# Substitutions in a minibinder against a SnoaL-like domain-containing protein

Target, a SnoaL-like domain-containing protein: MDQDYHRILEVVTRFQLVFDQKNWDAFDELLADQLEVDYFQFRGEPLCVVSCHEYKGSRQQALSHLRLQHNLSNPLIRIEQDQAWLECNYQIYRFSENDYFHSFGRYYFTLAKQQDHWKITRICQHLTKNIGNPRIHFSEVGQY

Starting design, an 88-residue minibinder: MSEEYTAQVKASPGGNIEEAKENLEEVFRRAKKLEKEYGVEVEIEKKEGYVPRIIVKVPGKNREEAVEKAFKLLPEVLRIIKEVKKSR

The two are predicted to dock like this:
Amino acid sequence: MDQDYHRILEVVTRFQLVFDQKNWDAFDELLADQLEVDYFQFRGEPLCVVSCHEYKGSRQQALSHLRLQHNLSNPLIRIEQDQAWLECNYQIYRFSENDYFHSFGRYYFTLAKQQDHWKITRICQHLTKNIGNPRIHFSEVGQY
Amino acid sequence: MSEEYTAQVKASPGGNIEEAKENLEEVFRRAKKLEKEYGVEVEIEKKEGYVPRIIVKVPGKNREEAVEKAFKLLPEVLRIIKEVKKSR
């Protein structure tokens, strides 16, 4: 069994669990110090480069008050030296006390091996379907 | 004509809404100085429910160039934010 395959799958698996467990600082072990985020398909955002700190802080601020479950399925992994690509289906479930928002689609991760550790360097999300209230996190964070 | 790409560098000037609001103007003022040196455009992003952010729009001849320039600029933006925070 390829040890790198196992490690890459673990990194992406742990990435999902950070949201569910709200242990946001674990991102420091999973994300490169700087990463590309391509949520254009999902949220209409231009391709951006952010620090791990910025990525962590924005998700913590937006999602900490929700009950979350993140699942991945059907992973496909390609490895070339110290670079790797993982694509998969995602199923994201978000709940508030009286509402829900669920998202289904695909993730495309790029990873690099840095000092014998695989880290995510790019996250791209493509939407298939959302169900429920897309403003669930806005209403519960407070209106600014 | 080849198609240009525009990538973004995005960073919050503070760790929470209050700190970000306090630092936003000064960080923006200092970050604007990057425009001529790097051929970029600096803006403020305000979105409902989020801390305000500094956005640097980074053009390139293609995706690779725009992203490479964006990665080079991010540390400069972070340095500016750090300097403003230290001046408090």

The site centred on target residues P46 to S51. In the starting design, Q8 and K10 of the binder's first strand paired with this stretch through backbone hydrogen bonds. Alongside them, V67, A70, F71 and L74 of the binder's second helix covered a patch that included target Q34, E36, L47 and V49. Binder R53 and R63 formed salt bridges with target E54 and E36, respectively, and binder Y50 rested against target F138.

All structures and binding outcomes described here come from computation, not from experiment.

## 1. R53H

R53H, in the binder's third strand, was predicted to be neutral. Histidine replaced the salt bridge to target E54 with a hydrogen bond, suggesting that either polar interaction could serve. The starting sequence remained the working design.

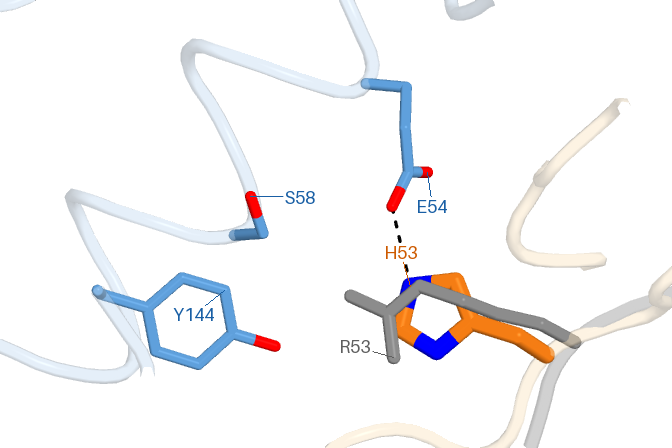
R53H with the old side chain in gray, the new one in orange, and target E54, S58 and Y144 in blue. These views use one predicted model apiece and draw its polar contacts as dashes; some don't hold up in repeat predictions, and the text doesn't count them.

## 2. A7R and A11L

The first-strand pair A7R and A11L ranked far worse. The alanines had only grazed target L47 and E54, respectively, and the variant could not be placed reliably on the target. Larger side chains may have crowded the strand pairing, though neither substitution was tested alone.

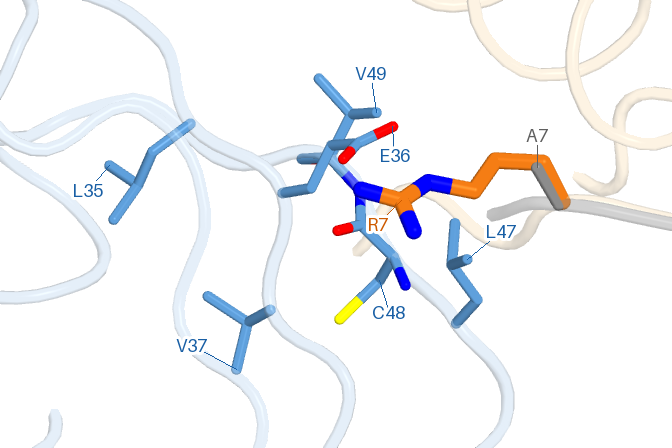
A7R, overlaid on the earlier design's pose, near target E36, L47 and V49.

## 3. L78F

L78F, in the second helix, gave a much poorer predicted binder. Leucine had lightly touched target S51, whereas phenylalanine made no consistent contact. Binder K10 gained a salt bridge to target E45, so the contacts did not explain the large loss.

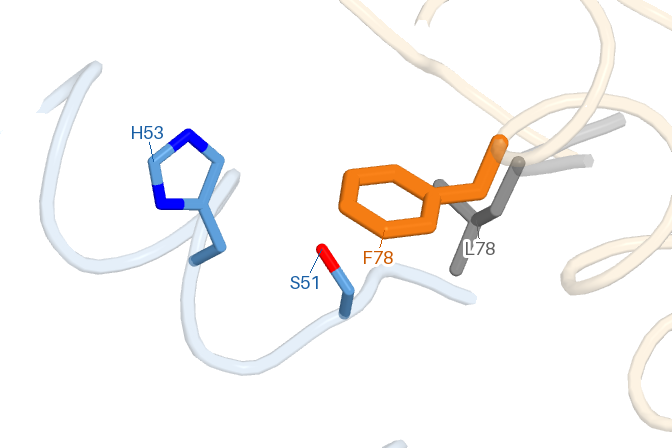
L78F beside target S51 and H53.

## 4. S12R

The loop substitution S12R left the ranking essentially unchanged and was not kept. Arginine preserved the backbone hydrogen bond to target E54, added a salt bridge to it and lay against target G57. The cost of desolvating and ordering a long side chain may have offset these additions.

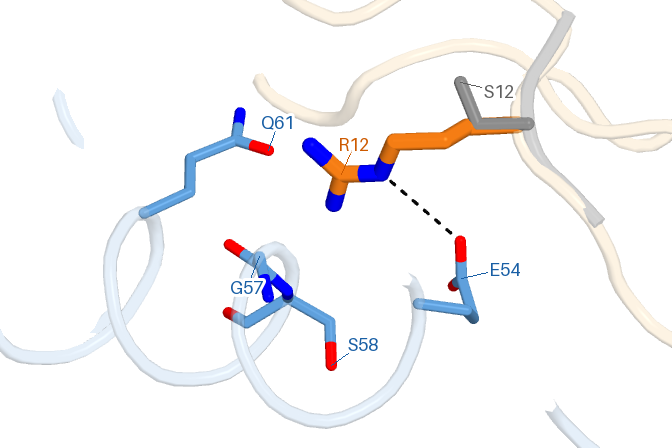
S12R with target E54, G57, S58 and Q61.

## 5. K10H, A11V and R63Y

Together, K10H, A11V and R63Y were predicted to be strongly deleterious. Binder K10 had paired with the backbone of target V49, binder A11 had sat near target E54, and binder R63 had formed a salt bridge with target E36. No dependable binding mode emerged, leaving the cause unresolved.

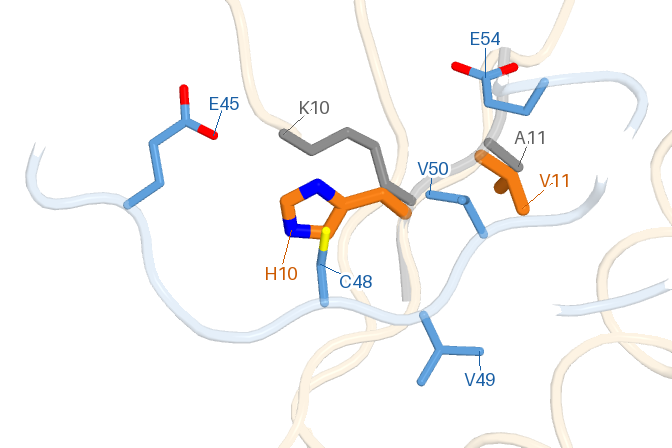
K10H and A11V near target E45, C48, V49 and E54.

## 6. Y50K, R63A and L74R

The variant carrying Y50K, R63A and L74R ranked far worse. It removed the arginine paired with target E36 and put positive charges where tyrosine had met target F138 and leucine had covered target Q34, V50 and S51. Its placement was uncertain, so disrupted packing was only a plausible explanation.

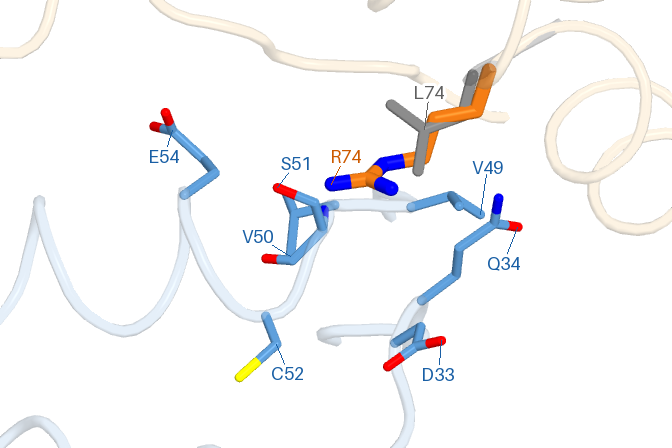
L74R, overlaid on the earlier design's pose, near target Q34, V50 and S51.

## 7. Q8L and I17E

Q8L with I17E ranked better and became the working design. Like glutamine, binder L8 lay against target P46 and C48 and made backbone hydrogen bonds to target L47 and V49. Binder position 17, in the first helix, had no stable contact before or after, while binder Y5 gained a hydrogen bond to the target L47 backbone. Leucine may better suit the nonpolar proline and cysteine, but its effect was not isolated.

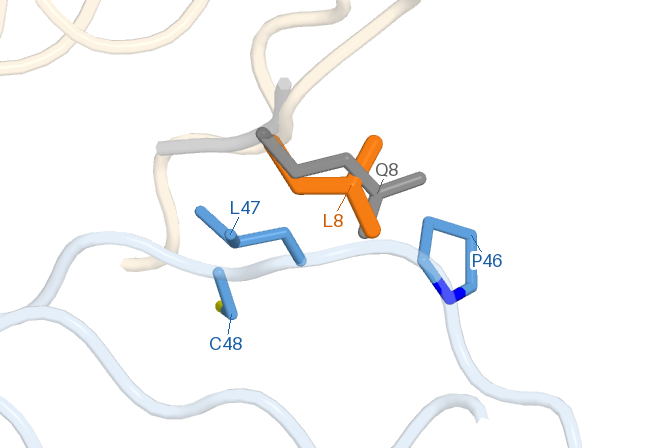
Q8L against target P46, L47 and C48.

## 8. L8V and F71L

Combining L8V and F71L was predicted to be neutral, and neither was adopted. Valine kept the strand's packing and hydrogen bonds. In the second helix, binder L71 still reached target Q34 and V49 but lost L35 and E36, suggesting that the aromatic ring was dispensable.

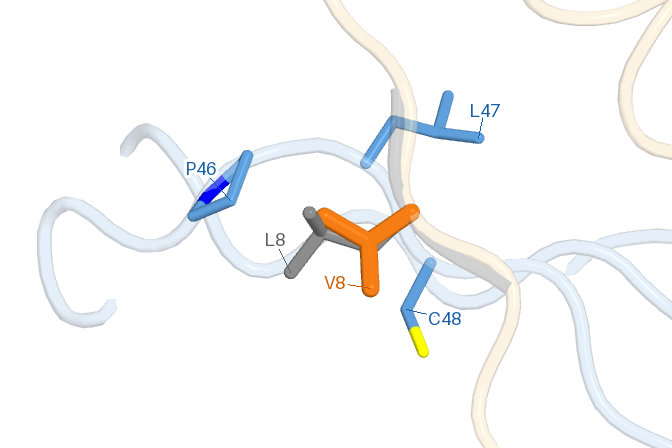
L8V against target P46, L47 and C48.

## 9. F71K

F71K alone was predicted to be beneficial and was carried forward. Lysine gave up contact with target L35 but still lay along Q34, E36 and V49, adding a salt bridge to E36 and a backbone hydrogen bond with Q34. Its hydrocarbon stem probably replaced much of the ring's packing, while its charged tip complemented the acid.

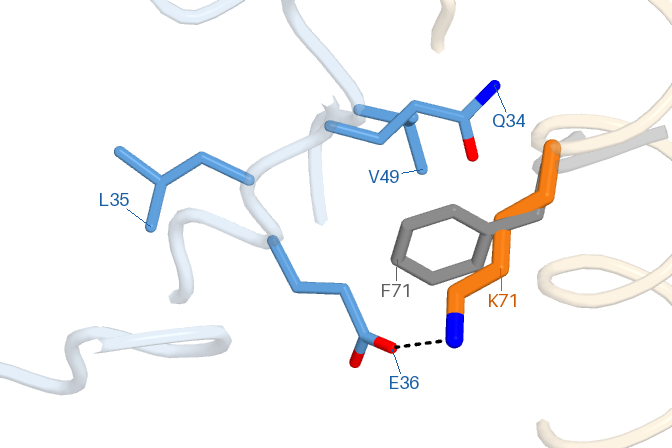
F71K with target Q34, L35, E36 and V49.

## 10. Y5L and R53F

Y5L and R53F produced a much poorer predicted binder. At binder position 5, leucine lost both the packing and the hydrogen bond that tyrosine had made with target L47. Binder F53 touched target E54 but could not form the salt bridge. Either lost polar interaction could have contributed.

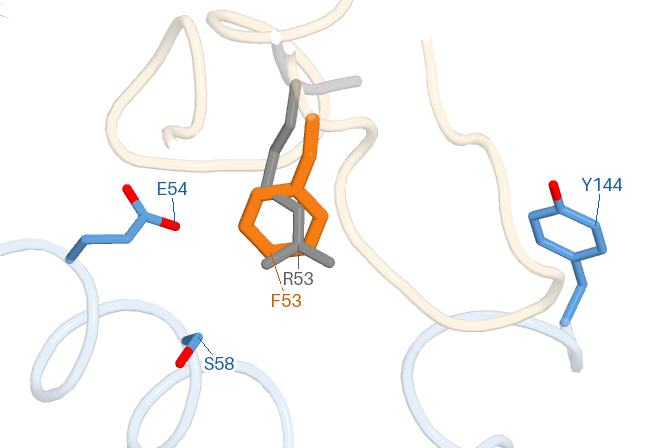
R53F near target E54, S58 and Y144.

## 11. A7G

A7G ranked worse than the working design. Both residues only brushed target L47, and a like-charge approach between binder K47 and target R43 disappeared, so the contacts offered no clear reason. Glycine's flexibility may have destabilised the pairing strand.

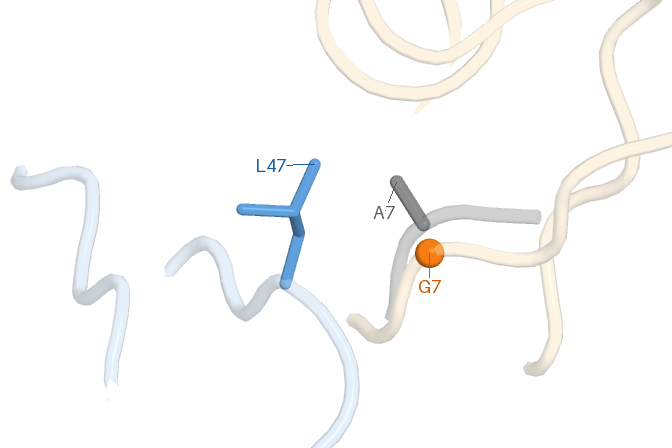
A7G beside target L47.

## 12. R53H, V67F and K71L

The combination of R53H, V67F and K71L was predicted to be strongly deleterious. Binder H53 again traded a salt bridge for a hydrogen bond to target E54, and binder F67 extended its packing to target V49. Binder L71 retained only packing against target Q34. Losing the lysine's salt bridge to target E36 probably mattered, although the bulk of phenylalanine could also have been costly.

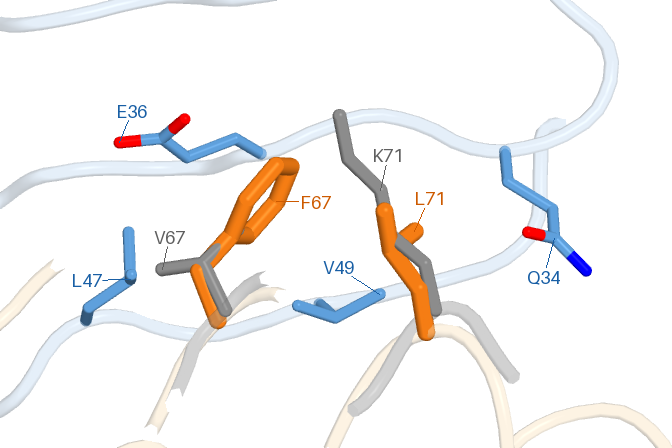
K71L and V67F with target Q34, E36, L47 and V49.

## 13. R53F

On its own, R53F ranked worse. The ring settled against target V141, and the salt bridge to target E54 was lost. Elsewhere, binder Y50 gained a hydrogen bond to target R135, binder E45 approached the similarly charged target E140, and binder K47 no longer sat near target R43. Given the neutral histidine result, position 53 appeared to need a polar partner for target E54. The larger drop in variant 10 suggested a separate cost for Y5L.

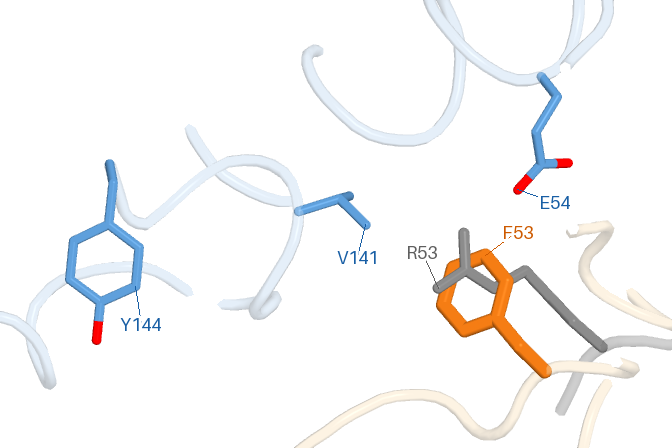
R53F with target E54, V141 and Y144.

## 14. A7Y and K47E

With A7Y and K47E, the design became a much poorer predicted binder. Tyrosine made far more contact than alanine, hydrogen bonding to target E36 and covering target L47 to V49, while the loop glutamate removed the like-charge pairing with target R43. However, binder R63 switched its salt bridge from target D38, its partner in the working design, to E36, and binder V67 lost target L47. The tyrosine may have displaced useful helix contacts.

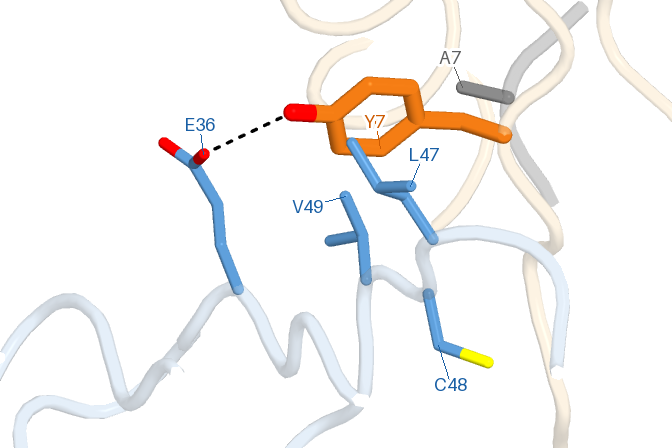
A7Y with target E36, L47, C48 and V49.

## 15. L74R

L74R by itself ranked far worse. Leucine had fitted against target Q34, V50 and S51, whereas the arginine variant had no reliable bound arrangement. This patch seemed ill suited to burying a charge, which could also account for variant 6.

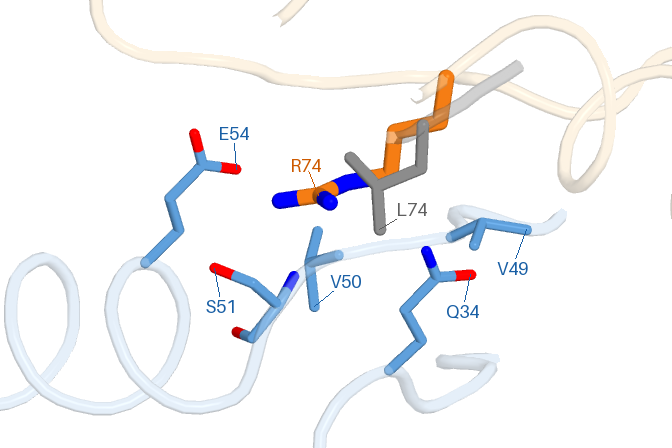
L74R near target Q34, V49, V50 and S51.

## 16. G15D, E17I and V51I

G15D, E17I and V51I were jointly predicted to be beneficial, and all entered the working design. Where glycine and glutamate had made no lasting contact, binder D15 hydrogen bonded to target H53 and the restored I17 leaned on target Q61. Binder I51, like valine, only skimmed target Q61, and binder S12 gained another hydrogen bond to target E54. Broader coverage of this helical region probably helped, though no single substitution could be credited.

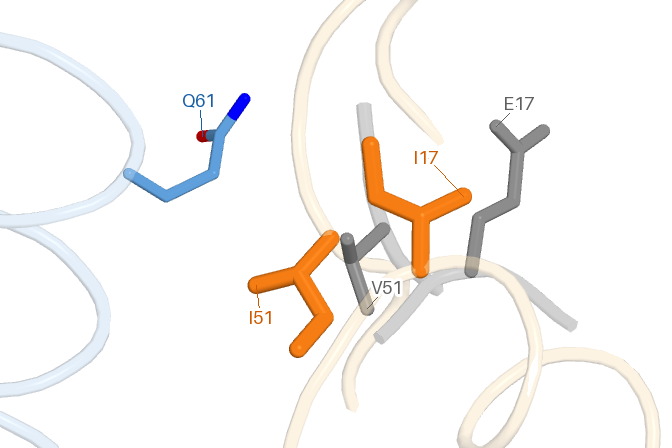
E17I and V51I near target Q61.

## 17. L8Q, K10R and K71R

The variant with L8Q, K10R and K71R ranked far worse. Backbone pairing survived, but binder positions 8 and 10 both lost packing against target C48, and position 10 lost its salt bridge to target E45. Binder R71 kept the salt bridge to target E36 without packing against it, and binder Y5 lost its hydrogen bond to target L47. Preserving charge and strand pairing was apparently not enough.

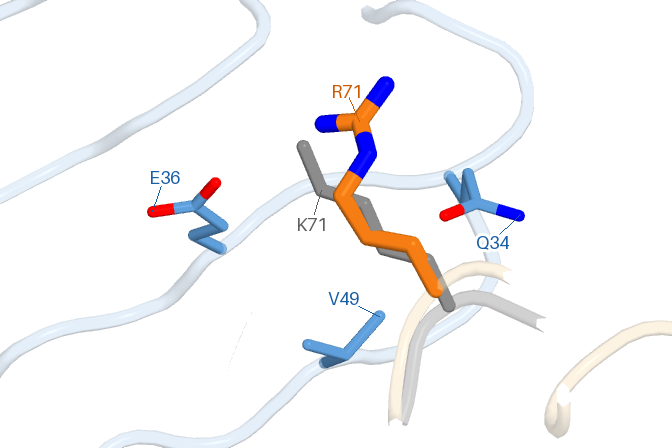
K71R with target Q34, E36 and V49.

## 18. T6F, R63E and L74D

T6F, R63E and L74D together were predicted to be strongly deleterious. Binder T6 had scarcely reached target P46, and the variant gave no trustworthy complex to inspect. Reversing the charge that faced target D38, or replacing the leucine over target V50 with an acid, could each have disrupted the interface.

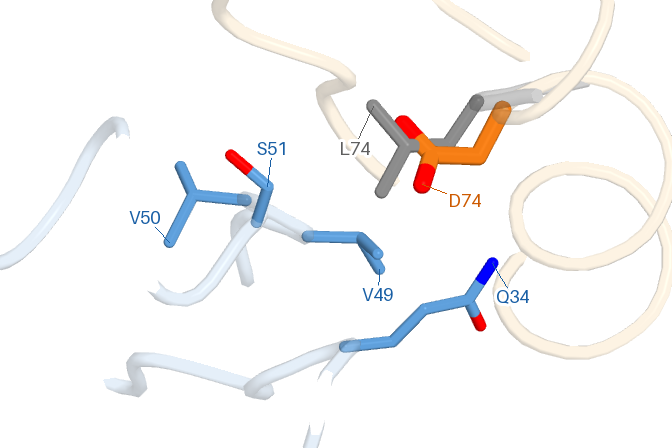
L74D, overlaid on the earlier design's pose, near target Q34, V49, V50 and S51.

## 19. L8R and L74R

L8R with L74R yielded a much poorer predicted binder. Charged side chains replaced the leucines that had covered target P46 and C48 and target Q34, V50 and S51, and the binder's position became uncertain. Because L74R alone had behaved similarly, the effect of L8R remained unknown.

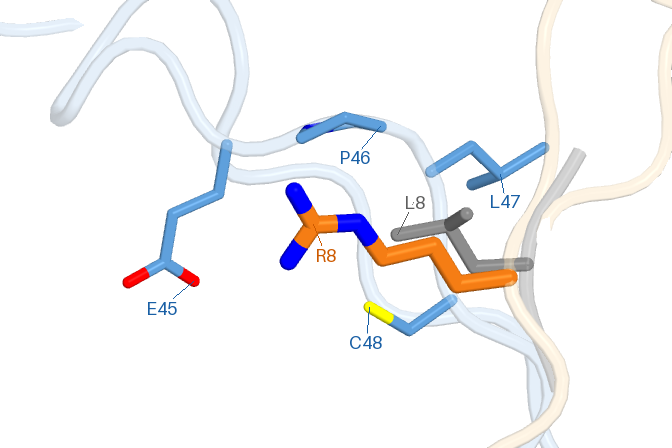
L8R near target E45, P46, L47 and C48.

## The final design

Variant 16 was the best design overall and ranked far better than the start. It carried Q8L, G15D, V51I and F71K, with binder position 17 back at its original isoleucine.

Final sequence: MSEEYTALVKASPGDNIEEAKENLEEVFRRAKKLEKEYGVEVEIEKKEGYIPRIIVKVPGKNREEAVEKAKKLLPEVLRIIKEVKKSR

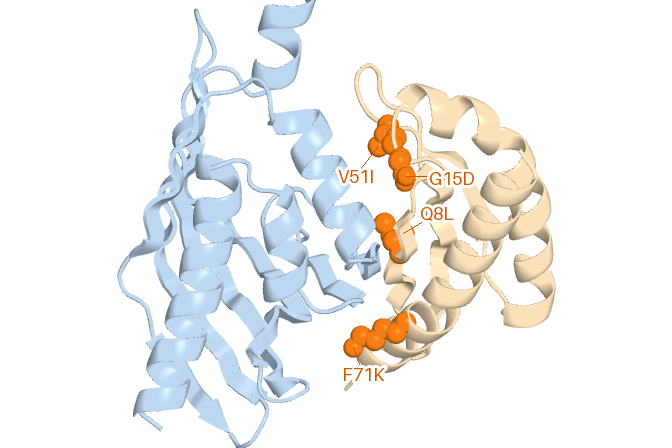
The final complex, with the target in pale blue, the binder in pale orange and side chains that differ from the start as orange spheres.

## What the target wants from a binder

The predictions favored a binder strand paired with the backbone of target L47 and V49. Along it, they favored tyrosine at position 5 to hydrogen bond with target L47, an aliphatic residue at 8 over target P46 and C48, and lysine at 10 reaching target E45. On the second helix, the preferred arrangement was leucine at 74, lysine at 71 spanning target V49 and E36, and small nonpolar residues at 67 and 70, although 70 was never varied.

Around this core, the predictions favored arginine or histidine at binder position 53 facing target E54. The best design also set binder D15 against target H53, I17 against target Q61, Y50 against target H137 and F138, and R63 against target D38, though none of these was tested alone.

The clearest things to avoid in the binder were a charge at 74, phenylalanine at 78 or 53, and glycine at 7. Every variant that enlarged binder A7 or A11 also ranked far worse, always alongside other substitutions, so the predictions favored leaving both as alanine.